Scientist: The target is the UPF0235 protein DCR71_04990 from Dehalococcoidia.

Target sequence: MPLDLQNTDESHAKIAVQITPSASKNEVIGMQNDVLRIKISAPPVKGKANKELIDYLSHLLGISKDRLDIIKGHTSKNKLISIEGLSKISVLEKILSDTTR

Starting nanobody, numbered sequentially: QVQLVESGGGLVQAGGSLRLSCAASGSIFGRNIMGWYRQAPGKQRELVAAIFTKGWTLYADSVKGRFTISRDNAKNTVYLQMNSLKPGDTAVYYCNLRLILGGRSENYWGQGTQVTVSS

All structures and binding effects here are predictions, not measurements.

What happens when the binder takes R31H, T57N and R98N together?

Colleague: The candidate ranks lower. In the template, our best design so far, Arg31 in CDR1 touches target Asp98, and Thr57 in CDR2 grazes Met31 and Asp34. Arg98 in CDR3 meets Ile89, hydrogen-bonds to Ser90 and forms a salt bridge with Glu93. The candidate has no reliable pose. Losing that charge pair may matter, but the mutations can't be separated.

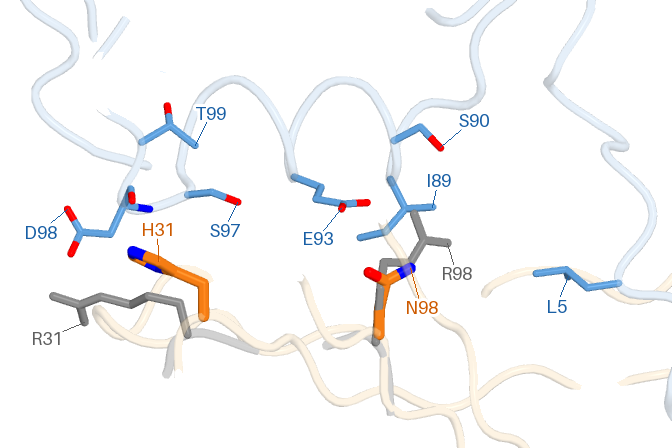
R98N and R31H overlaid on the earlier pose near target Glu93 and Asp98, with old side chains gray, new ones orange and target residues blue. In every panel, a dashed line is a polar contact in that particular model; a bond that most other predictions lack is treated as absent in the text.

Scientist: What about W56S in CDR2?

Colleague: The modelled interaction gets much weaker. Trp56 lies against target Gly30 and Met31 on a strand and Leu96 on a helix. With serine, the binder's placement is uncertain, probably because so small a side chain can't cover that nonpolar patch.

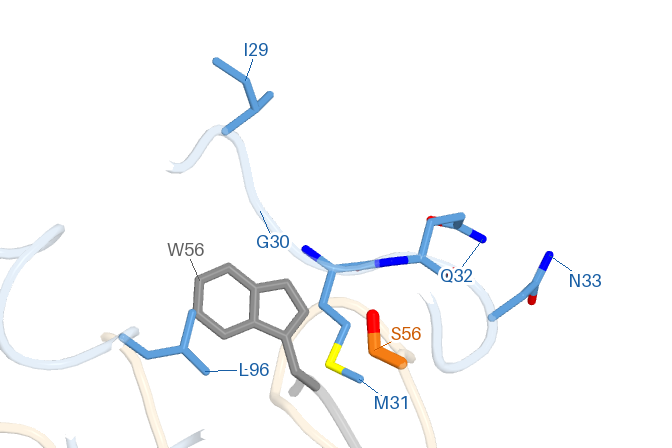
W56S with target Gly30, Met31 and Leu96.

Scientist: And I33Y in CDR1?

Colleague: Predicted affinity decreases sharply. Ile33 sits against Ile89 and Glu93 on the target helix, while the tyrosine version finds no dependable pose. The ring may be too bulky there.

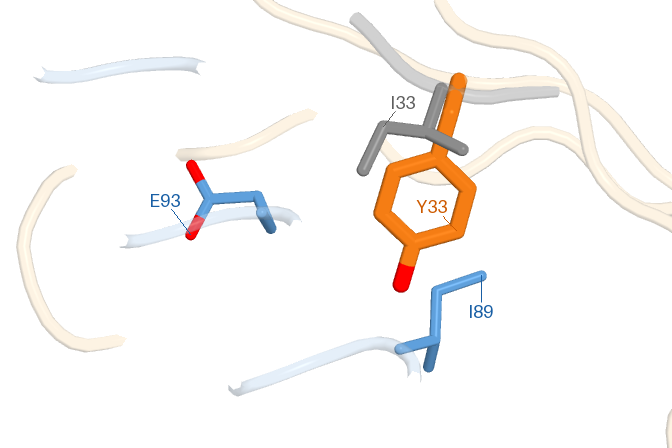
I33Y with target Ile89 and Glu93.

Scientist: How does L58I fare in CDR2?

Colleague: It ranks about the same, so the template stays. Leu58 touches target Lys88 and Leu92, and isoleucine keeps only Leu92. Similar size and hydrophobicity may make the two interchangeable in this setting.

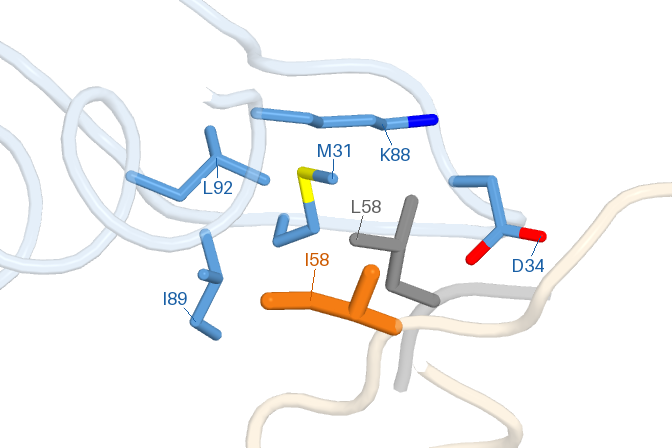
L58I with target Lys88 and Leu92.

Scientist: What does F52Y do, also in CDR2?

Colleague: The modelled interaction gets stronger, and this becomes the template. Phe52 contacts target Leu92 and Leu96. Tyrosine keeps Leu96 and reaches Arg101, hydrogen-bonding to its backbone. The pose also shifts: binder Ile33 gains Leu92 and Leu96, Trp56 gains Val28, and Ile33 and Ile100 leave Glu93. The benefit could come from the added hydroxyl, the new seating or both.

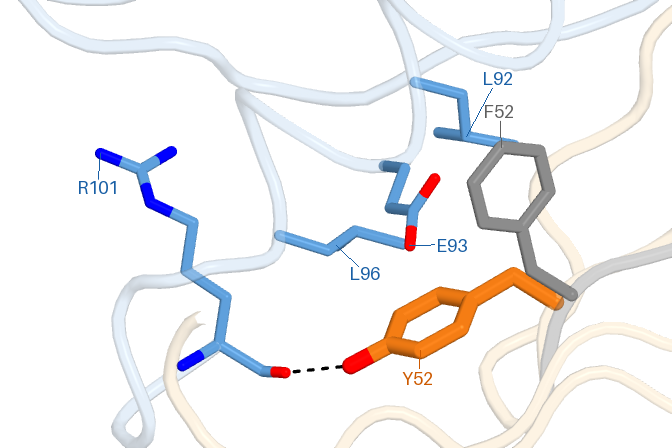
F52Y with target Leu92, Leu96 and Arg101.

Scientist: Suppose we combine T57Y, L58W and R98I.

Colleague: That ranks far lower, with no trustworthy pose. Binder Thr57 makes backbone hydrogen bonds with target Met31, Asn33 and Asp34. Leu58 nestles among Met31, Lys88, Ile89 and Leu92, while Arg98 touches Ile89 and pairs with Glu93. The large rings could crowd the interface, and isoleucine can't form a salt bridge, but no single mutation can be blamed.

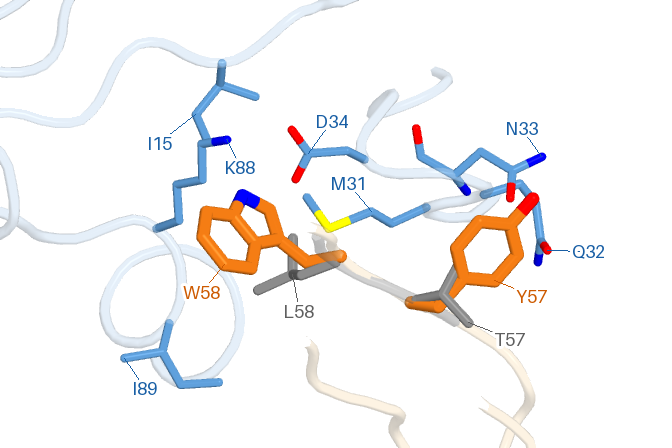
L58W and T57Y overlaid on the earlier pose near target Met31, Asp34 and Lys88.

Scientist: How about R31K, Y52S and T57S?

Colleague: Predicted affinity increases, and all three carry forward. Like the arginine, binder Lys31 hydrogen-bonds to the backbone of target Leu96, but it also rests against that residue and bonds to Thr99's backbone. Ser52 keeps Leu96 and gives up Arg101, while Ser57 preserves threonine's backbone bonds. Elsewhere, binder Ile33 regains Glu93, Lys54 meets Leu96 and Trp56 reaches Thr99, though Leu58 loses Ile89. The credit belongs to the set, but the tyrosine's bond to Arg101 is evidently dispensable.

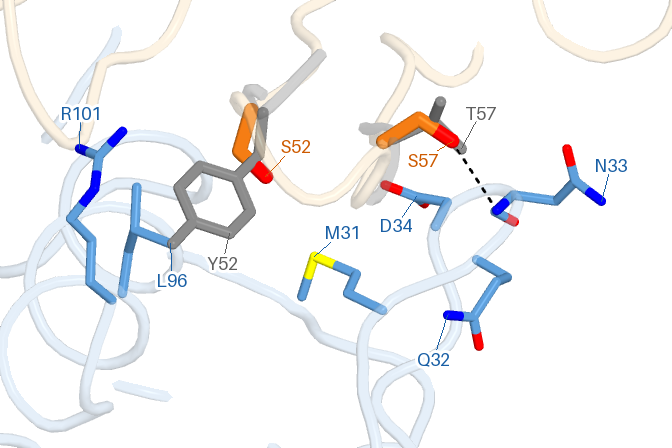
T57S and Y52S with target Met31, Asp34, Leu96 and Arg101.

Scientist: What comes of Y59K in CDR2?

Colleague: The ranking hardly moves, and we keep Tyr59. It leans on target Asn33, and its backbone hydrogen-bonds to Asp34 and Lys88. Lysine only brushes these residues, and binder Leu58 loses Met31. The contacts don't explain why that costs so little.

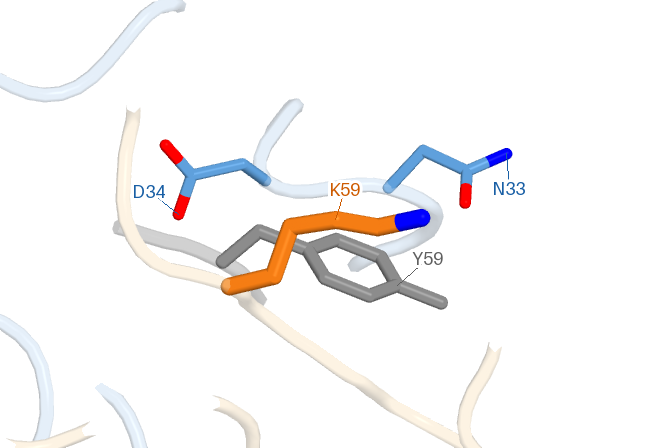
Y59K with target Asn33 and Asp34.

Scientist: And R98K in CDR3?

Colleague: Predicted affinity is essentially unchanged, so arginine stays. Both side chains lie against target Ile89 and Glu93 and form the salt bridge to Glu93. Either long, positively charged residue seems to serve.

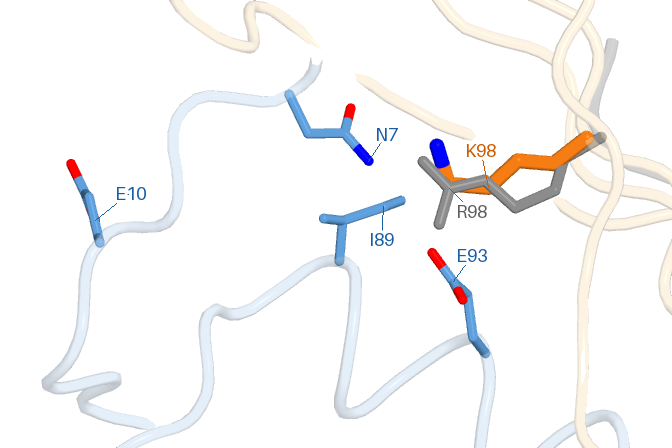
R98K with target Ile89 and Glu93.

Scientist: Where does L58S land?

Colleague: It ranks lower. Binder Leu58 now contacts target Met31, Asp34, Lys88 and Leu92. Serine trades all that for a hydrogen bond to Asp34, and neighbouring Ser57 loses its backbone bond to the same residue. The new polar contact apparently can't replace the nonpolar packing.

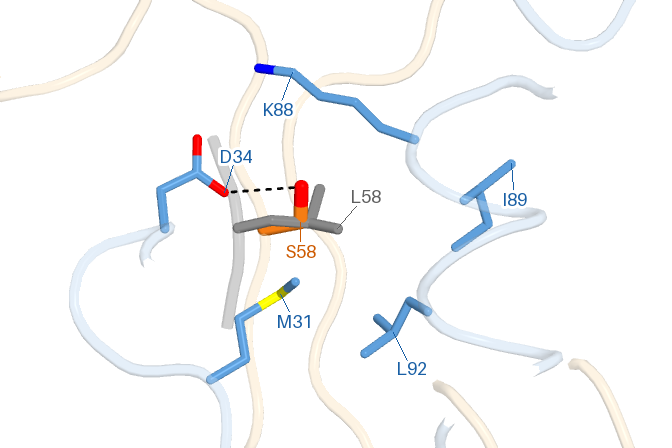
L58S with target Met31, Asp34, Lys88 and Leu92.

Scientist: What about L58F?

Colleague: The modelled interaction gets weaker. Phenylalanine keeps target Asp34, Lys88 and Leu92 and adds Ile89, but loses Met31. Binder Ser57 also loses its hydrogen bond to Asn33, and Tyr59 its bond to Lys88. Fitting the ring probably displaces the surrounding backbone.

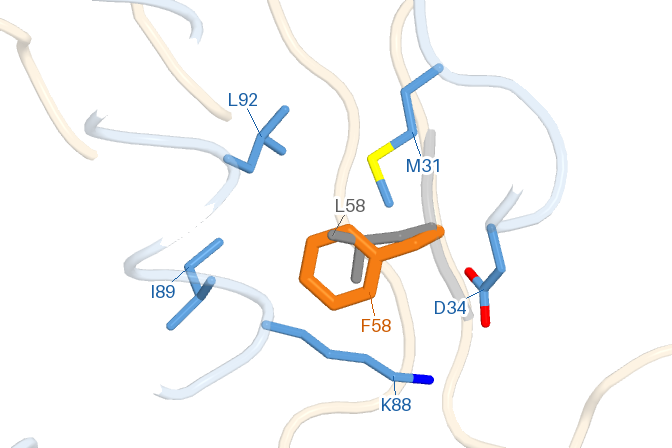
L58F with target Met31, Lys88, Ile89 and Leu92.

Scientist: And L58W on its own?

Colleague: Predicted affinity decreases steeply. Tryptophan keeps target Met31 and Lys88 and reaches Ile15, but leaves Asp34 and Leu92. Binder Trp109 picks up Leu5, yet Ser57 loses its bonds to Met31, Asn33 and Asp34. The larger ring seems to pry CDR2 away from the target backbone.

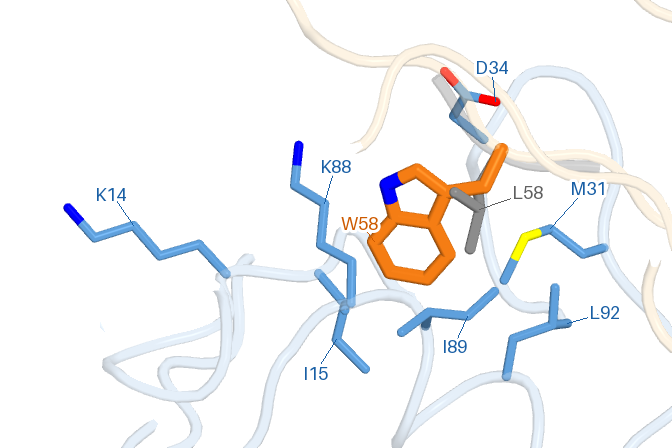
L58W with target Ile15, Met31, Lys88 and Leu92.

Scientist: Does S105T in CDR3 change anything?

Colleague: It ranks level with the template, which keeps serine. Both residues hydrogen-bond to target Glu93, so the hydroxyl seems to do the job with or without an extra methyl group.

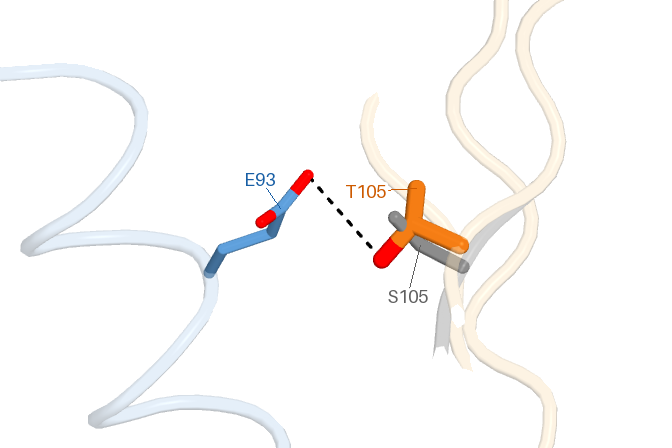
S105T with target Glu93.

Scientist: What follows from S52L?

Colleague: The modelled interaction becomes far weaker. Serine touches target Leu96. Leucine touches Leu92 as well, and binder Ile100 gains Leu96. However, binder Lys54 loses Leu96, and Trp56 loses Leu92 and Ile95. Size alone is a poor explanation, since earlier templates hold aromatic rings here. Leucine's branched shape may unseat its neighbours in this arrangement.

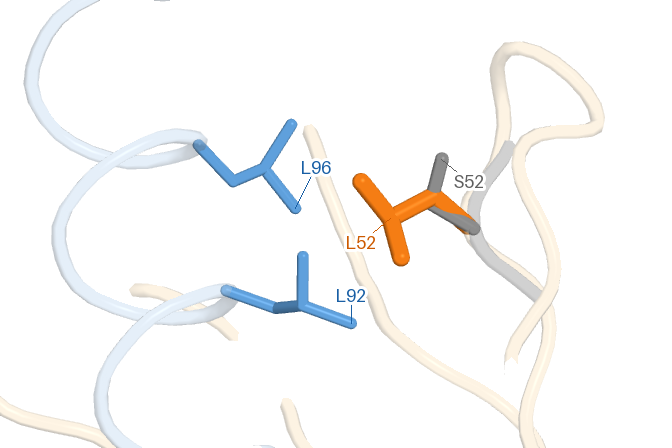
S52L with target Leu92 and Leu96.

Scientist: How do N32L, I33T and S105R do together?

Colleague: The candidate ranks much lower, and it adopts a different pose. In CDR1, Asn32 skims target Leu96, whereas leucine makes no lasting contact. Binder Ile33 covers Leu92, Glu93 and Leu96, but threonine retains only Leu96. Arg105 loses serine's hydrogen bond and finds no stable partner, even though its charge complements Glu93. Reduced contact with the helix plausibly hurts, but each mutation's share is unknown.

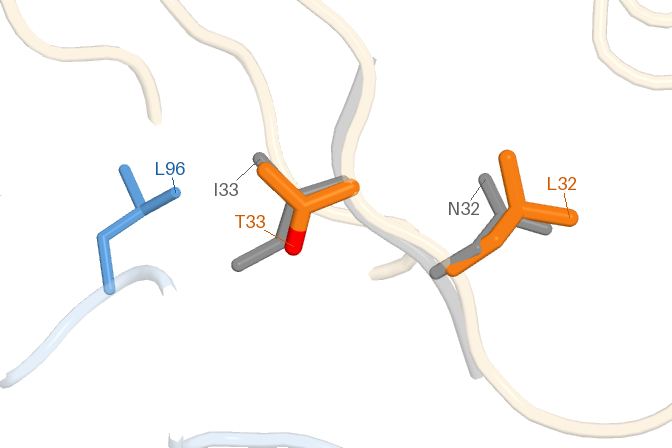
I33T and N32L near target Leu96, with the old binder overlaid on the new pose.

Scientist: And L58I on the present template?

Colleague: Predicted affinity increases, and the mutation is kept. Isoleucine retains target Met31, Lys88 and Leu92, exchanging Asp34 for nonpolar Ile89. Binder Lys31 adds a hydrogen bond to Thr99, which Lys54 now touches too, while Arg98 lets go of Ile89. The same mutation is neutral on the starting design, so its value probably depends on the shifted pose and the intervening mutations.

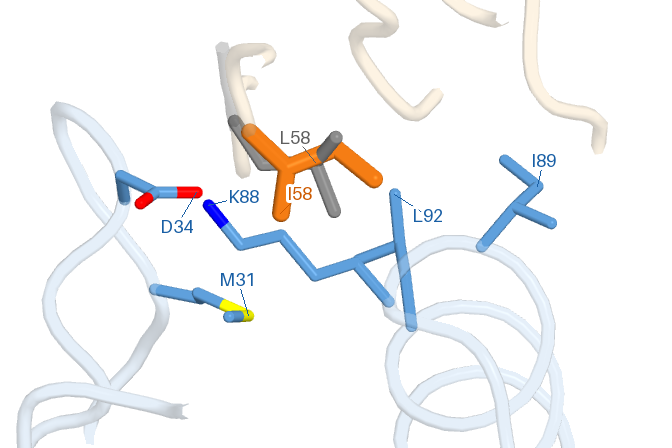
L58I with target Met31, Lys88, Ile89 and Leu92.

Scientist: Which design comes out best overall?

Colleague: That one, carrying R31K, F52S, T57S and L58I relative to the start. It ranks far higher than the starting nanobody, and its interface is predicted with confidence.

Final sequence: QVQLVESGGGLVQAGGSLRLSCAASGSIFGKNIMGWYRQAPGKQRELVAAISTKGWSIYADSVKGRFTISRDNAKNTVYLQMNSLKPGDTAVYYCNLRLILGGRSENYWGQGTQVTVSS

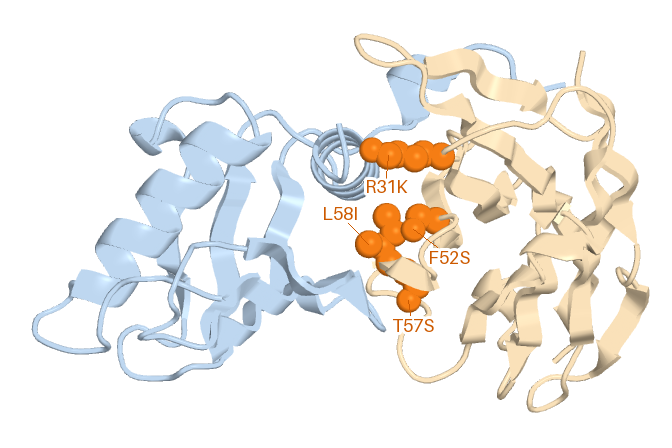
The whole final complex, with the target pale blue, the binder pale orange and side chains that differ from the start as orange spheres.

Scientist: So what does this target want from a binder?

Colleague: The predictions favor nonpolar cover for the target's Leu92 and Leu96 helix and the strand around Met31. On the binder, that means a large aromatic, tryptophan, at 56 and medium aliphatic residues at 33 and 58, with isoleucine in both. Beside them, Ser57 holds backbone hydrogen bonds to target Met31, Asn33 and Asp34.

Around that core, target Glu93 is suited by a positive charge at binder position 98 and a small hydroxyl residue at 105. Binder Lys31 bonds to the backbone at the helix's end, and works with Ser52 and Ser57 as a set. Framework Asp61 and Lys64 form salt bridges with target Lys88 and Asp34 respectively, though no candidate tests them.

The predictions disfavor serine at 56 or 58, tyrosine at 33, aromatic rings at 58 and leucine at 52. Above all, avoid gaining a local contact at the expense of Trp56's packing or the backbone bonds around position 57.